A tryptophan near the C-terminus is the most distinctive residue of this site on the IrrE N-terminal-like domain-containing protein from Brachybacterium. The surrounding surface is largely helical, with aliphatic side chains among histidines and charged groups. The binder is a 74-residue minibinder. All structures and outcomes here are computed predictions, and none has been confirmed by experiment.

Target: MRPPEIIDAALPEGILGYTDGVSRIWLDRELTAVDRRVVLDHELIHYVRGHRGHCIAVVEHGIDREVALGLIHLDDLGEAAAWSEHVVVIAEELDVMPETVIDRLHALTPGERAVLRARLTDAHWVA

Starting binder, the initial running best: VDPFRFHAYFDEDDLERDFETLLEALKRFFRYLLNGPDPEFTEEQFERLKRMARRVARLWRRRRRNGRDYRRRA

Here is the predicted structure of the unmutated complex.
Amino acid sequence: MRPPEIIDAALPEGILGYTDGVSRIWLDRELTAVDRRVVLDHELIHYVRGHRGHCIAVVEHGIDREVALGLIHLDDLGEAAAWSEHVVVIAEELDVMPETVIDRLHALTPGERAVLRARLTDAHWVA
Amino acid sequence: VDPFRFHAYFDEDDLERDFETLLEALKRFFRYLLNGPDPEFTEEQFERLKRMARRVARLWRRRRRNGRDYRRRA
Repeated sequence: MRPPEIIDAALPEGILGYTDGVSRIWLDRELTAVDRRVVLDHELIHYVRGHRGHCIAVVEHGIDREVALGLIHLDDLGEAAAWSEHVVVIAEELDVMPETVIDRLHALTPGERAVLRARLTDAHWVA
Repeated sequence: VDPFRFHAYFDEDDLERDFETLLEALKRFFRYLLNGPDPEFTEEQFERLKRMARRVARLWRRRRRNGRDYRRRA
């Protein structure tokens, strides 16, 4: 498989990244470095899988989940959450988008949730 | 963020109020995800939460930049 050409461009409102699934990935030029990394990871999955044009919501959500699991390990989530319960603050600590944190929380298994809850029992914001 | 919705918050006091409201809602939802027994959220509810998070993050980043500008002007 060939590596894609990465193009920074002015994209339409609401579009952060796009790929033709064959040769190119476009990223919005106004993205912060953190957002760019997350969006690129998302578009790379589309690219590797050869997705062209619109993907249905189930596929998009699956890719969001894969990106979040790859970028946020449970231990790192727990460490960041011990400091703050604000999802935006946690995202800054983990160098991801707030949506990525929400996707990681959505992907928590019951066992992972129990581990996090036990770890956060003494966090300053739990009282 | 929808430009129409963002346009509705030109007043600095309104922007501050909306920012704090959205941040508190995200905080409460985060606690619910951790403390509830397997929360029963539909995909639509998670998409709504992600849209809210994106809006709060944009307001949060703007507030941080404007705070620096205000310090210089004040």

## Mutant 1: R54T

R54, in the binder's second helix, forms a salt bridge with target E99. With R54T, predicted affinity decreases. Threonine hydrogen bonds to E99 instead, but the binder shifts, and its R31 loses contact with target W125. The cost may lie in this rearrangement or in threonine's β-branched shape, which suits helices poorly. The starting design remains the running best.

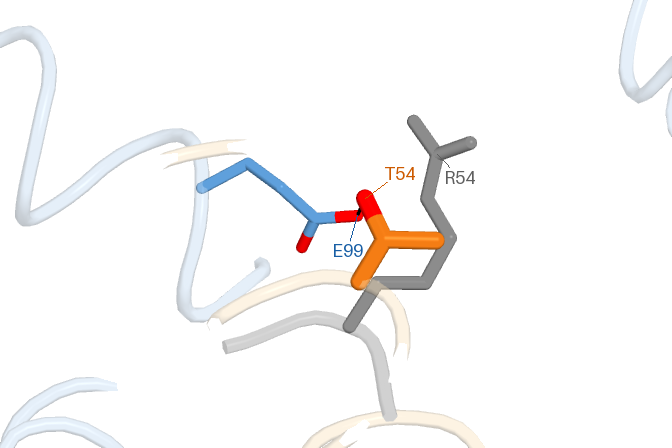
R54T beside target E99, with the old side chain in gray, the new one in orange and target residues in blue. Throughout, dashed lines are the polar contacts of just the one model drawn; only those that persist from model to model count as bonds in the text.

## Mutant 2: F30V

In the first helix, binder F30 rests against target A81, E85, V87, I90, L105 and W125. F30V leaves predicted binding essentially unchanged and is not kept. Valine reaches only L105 and W125, while binder L26 picks up V87 and binder L34 picks up W125. These neighbours may compensate for the missing ring.

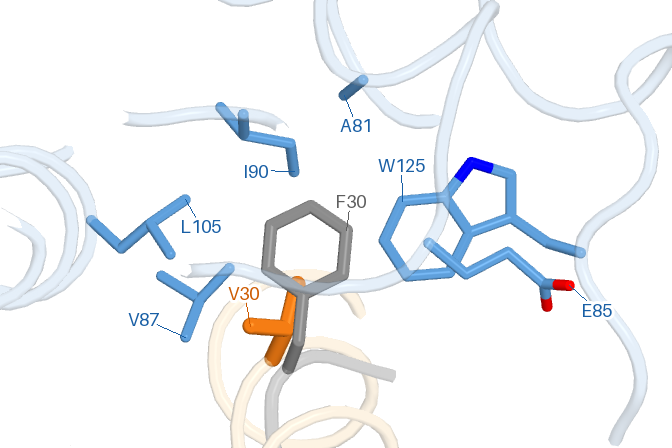
F30V with target A81, E85, V87, I90, L105 and W125.

## Mutant 3: A53Y

A53Y replaces a second-helix alanine that lies against target P98. The mutant ranks about level with the running best and is set aside. Tyrosine keeps P98 and also reaches V87 and I102, so there appears to be room for a ring, though the extra contact brings no evident gain.

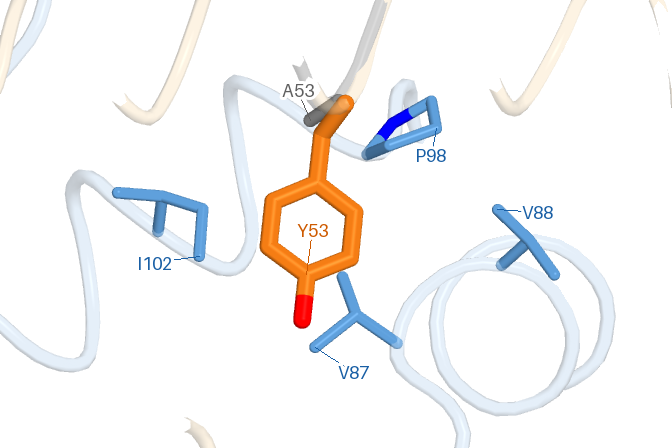
A53Y with target V87, V88, P98 and I102.

## Mutant 4: A53G

A53G removes the methyl group that meets target P98. This mutant is predicted to bind more weakly and is discarded. Glycine only grazes P98 and I102, and it makes a helix more flexible. Since alanine and tyrosine fare alike, the position probably needs some side chain, with latitude in size.

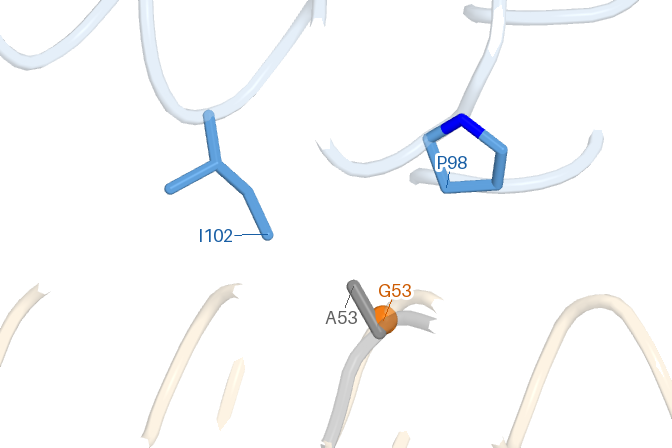
A53G with target P98 and I102.

## Mutant 5: F46R

Binder F46, in the second helix, contacts target I102 and H106. Predicted affinity holds roughly steady with F46R, which is not adopted. Arginine keeps H106 and trades I102 for a salt bridge with D103, while binder K27 loses its bridge to target E85. Gains and losses may cancel, and an aromatic ring seems unnecessary here.

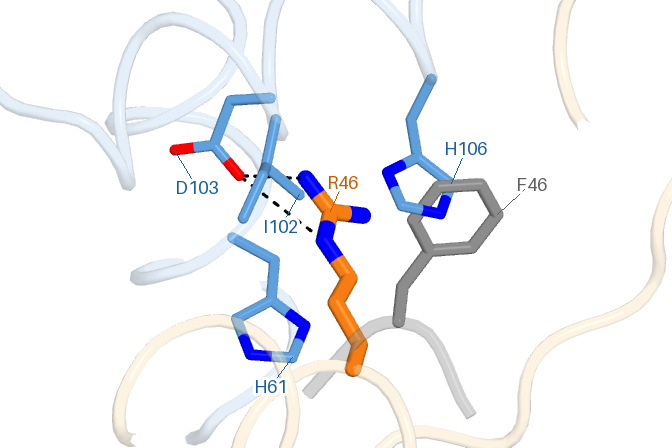
F46R with target H61, I102, D103 and H106.

## Mutant 6: R54A

R54A truncates the binder arginine that pairs with target E99. Predicted binding is about the same, and the running best stays. Alanine scarcely reaches E99, and the binder again moves. The salt bridge therefore appears dispensable, and the penalty for R54T more likely reflects something particular to threonine.

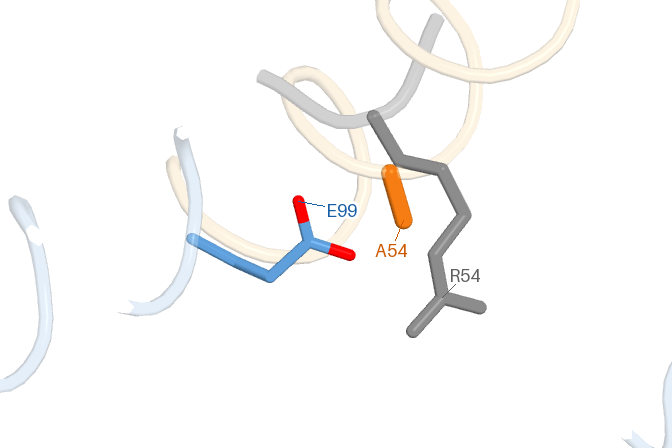
R54A beside target E99.

## Mutant 7: F41V

F41 sits in the loop between the binder's first and second helices, with no lasting hold on the target. F41V is predicted to bind more tightly and becomes the running best. Valine makes no regular contact either, but the backbone of nearby P37 gains a hydrogen bond to target R113. The benefit is presumably indirect, perhaps because a smaller side chain lets the loop settle differently.

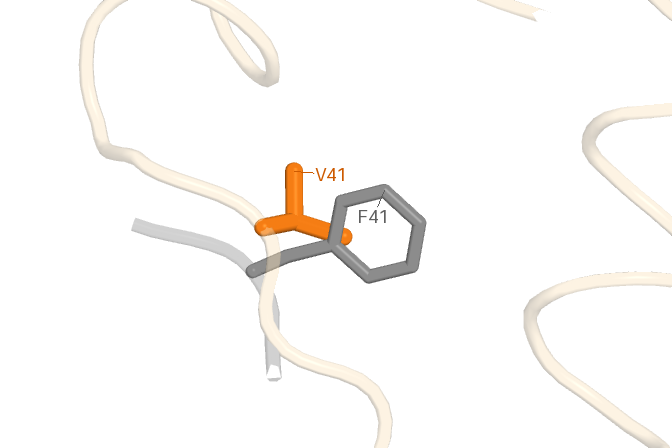
F41V, with no target residue near enough to be drawn.

## Mutant 8: P37Y

P37Y alters the loop proline whose backbone now hydrogen bonds to target R113. The mutant ranks worse, so proline stays. The bond disappears, and tyrosine finds no consistent partner on the target. Proline's restricted backbone may help shape this loop.

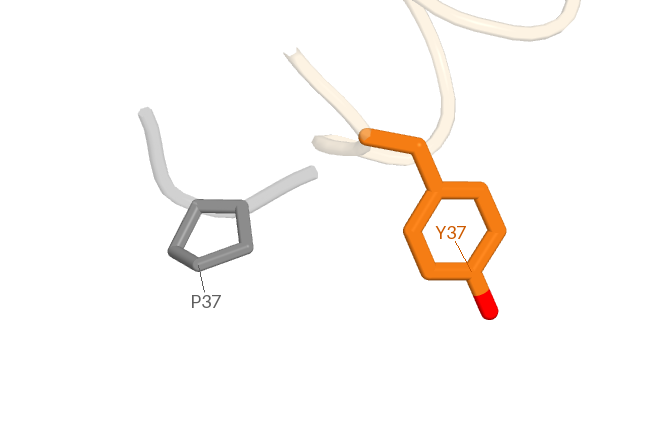
P37Y, with the old binder overlaid on the new pose and no target residue within drawing range.

## Mutant 9: L26F

L26, in the binder's first helix, only brushes target V87 and V88. With L26F, predicted affinity increases, and the running best becomes F41V+L26F. The ring reaches target E85, V87, I90, L105 and W125, probably filling a largely hydrophobic patch that leucine leaves underused. Binder F19 also comes to rest on target H86 and V88, with a backbone hydrogen bond to H86. The bond from binder P37 to R113 is lost, so it is evidently not essential.

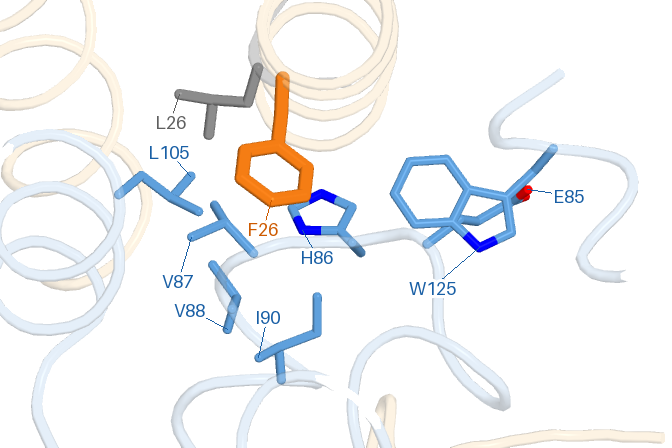
L26F with target E85, H86, V87, V88, I90, L105 and W125.

## Mutant 10: E47V

Binder E47, in the second helix, lies against target H61 and hydrogen bonds to it. Predicted binding is sharply reduced by E47V, and the mutation is dropped. Valine cannot form the bond and hardly reaches the histidine. The binder changes position, and its F19 leaves target H86 and V88. The glutamate may help hold the whole helical arrangement in place.

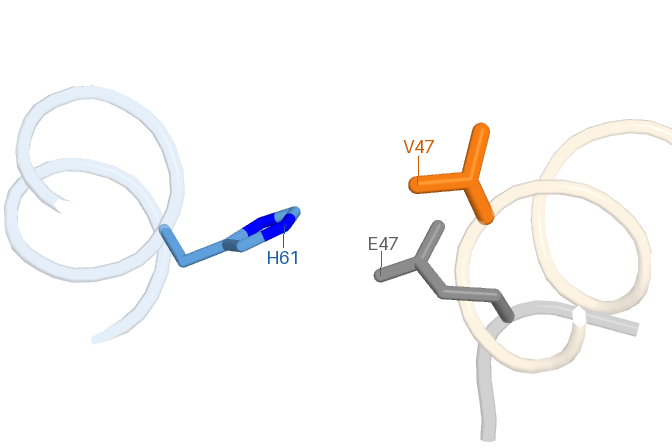
E47V beside target H61.

## Mutant 11: L34V

Near the end of the first helix, binder L34 contacts target R113 and L116, and its backbone hydrogen bonds to R117. L34V is less likely to bind, by the model, and is not retained. Valine keeps L116 and the backbone bond but exchanges side-chain contact with R113 for R117. The binder is displaced, and its F19 loses H86 and V88. The shorter, β-branched side chain may seat this helix less well.

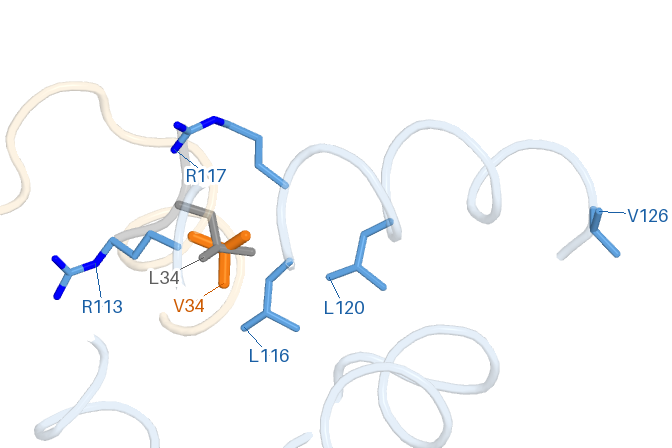
L34V with target R113, L116, R117, L120 and V126.

## Mutant 12: L22F

L22, in the binder's first helix, touches target H86 and V87. Predicted affinity decreases with L22F, leaving the running best as it is. The ring keeps only V87. Binder F19 also loses its hydrogen bond to H86, and binder F26 loses target W125. Another ring between F19 and F26 may crowd both.

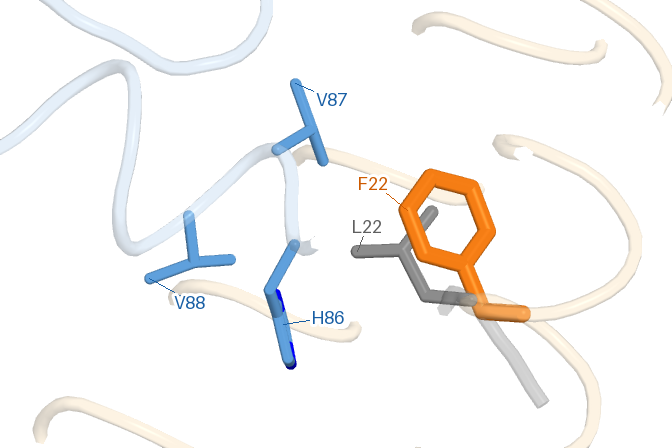
L22F with target H86, V87 and V88.

## Mutant 13: F46L

In the running best, binder F46 contacts target I102, L105 and H106. F46L improves predicted binding and is carried forward, giving F41V+L26F+F46L. Leucine retains only H106, but binder V41 now reaches that histidine too. Binder R54 loses its salt bridge to target E99, and binder E47 comes near the like-charged target D64. These contacts do not readily explain the gain, though a compact side chain may let the loop approach in a way that phenylalanine and arginine do not.

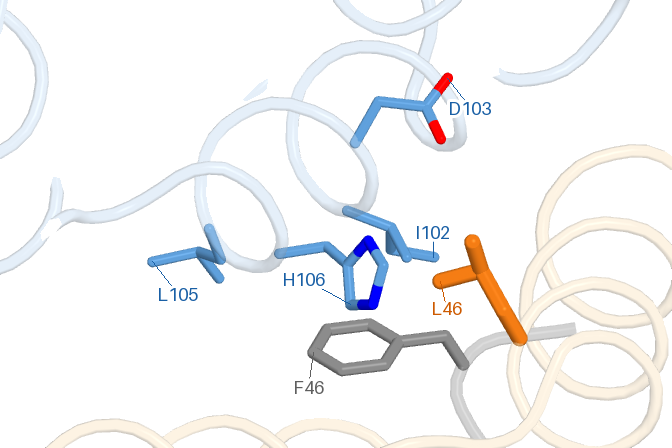
F46L with target I102, D103, L105 and H106.

## Mutant 14: L34V

L34V is now made with F46L present, where binder L34 still touches target R113 and L116 and bonds through its backbone to R117. The mutant is predicted to bind far more weakly and is discarded. As before, valine gives up R113 while keeping L116 and R117, and binder F19 comes away from target H86 and V88. The same pattern in both backgrounds suggests that leucine here helps position the far end of the helix.

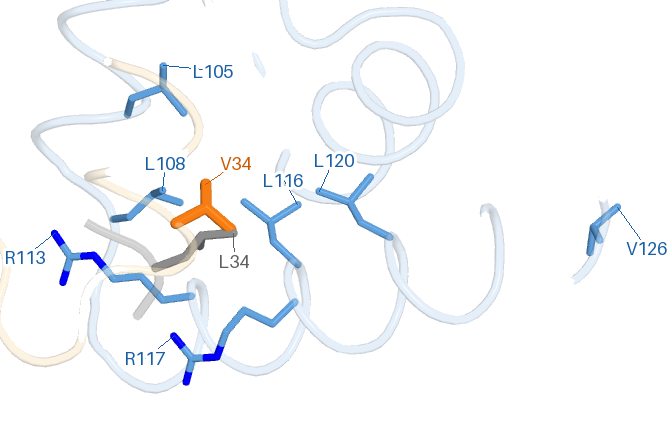
L34V with target L105, L108, R113, L116, R117, L120 and V126.

## Mutant 15: R73L

R73, in the binder's third helix, has no regular partner on the target. With R73L, predicted binding stays much the same, and the mutation is not kept. Leucine is likewise out of contact, which probably explains the indifference. The salt bridge from binder R54 to target E99 returns without evident benefit.

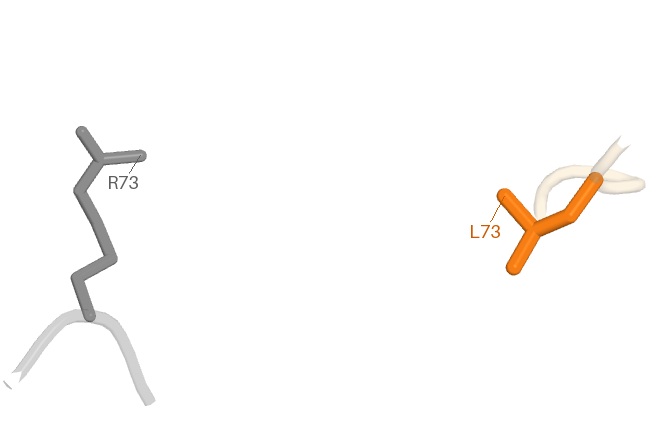
R73L, with the old binder overlaid on the new pose and no target residue near enough to show.

## Mutant 16: N66A

N66A changes an asparagine late in the binder's second helix that does not consistently meet the target. The mutant ranks on a par with the running best, which stands. Alanine also stays clear of the interface. Binder R54 regains its bridge to target E99 and binder E47 loses some contact with target H61, with little net effect.

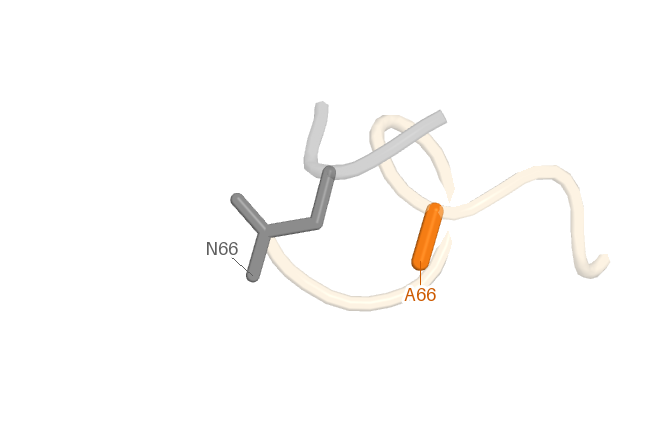
N66A, with no target residue within drawing range.

## The resulting design

The best design overall is F41V+L26F+F46L. It ranks far better than the start, and its interface is predicted with confidence.

Final binder: VDPFRFHAYFDEDDLERDFETLLEAFKRFFRYLLNGPDPEVTEEQLERLKRMARRVARLWRRRRRNGRDYRRRA

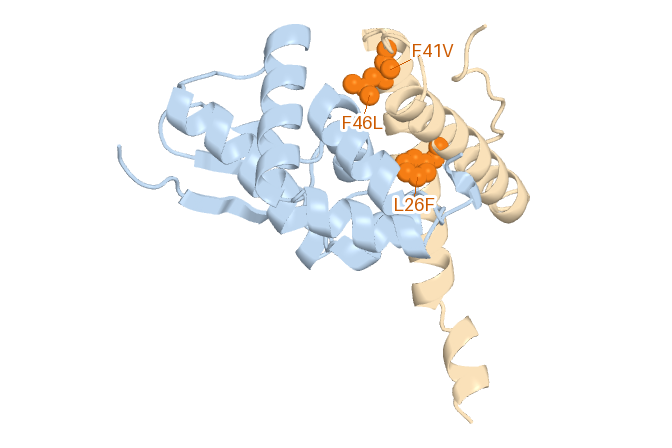
The whole final complex, with the target in pale blue, the binder in pale orange and the side chains that differ from the start as orange spheres.

The predictions favor a first helix that presents hydrophobic side chains to the target surface running from H86 and V87 across I90 and L105 to L116 and W125. Binder position 26 does better with phenylalanine, whereas positions 22 and 34 prefer leucine to phenylalanine and valine, respectively. F30 makes broad contact, although valine is tolerated there in the starting design. Loss of binder F19's hold on target H86 repeatedly accompanies weaker predicted binding.

In the loop and second helix, the model favors P37, the compact V41 and L46 beside target H106, and a hydrogen-bonding glutamate at 47 facing target H61. Binder K50, R61 and R64 form salt bridges with acidic target residues, but their importance is untested, and the bridge from R54 appears optional. The mutations at 66 and 73, away from the interface, make little difference. The predictions argue against glycine at 53, tyrosine at 37 and threonine at 54, and most strongly against valine at 34 or 47.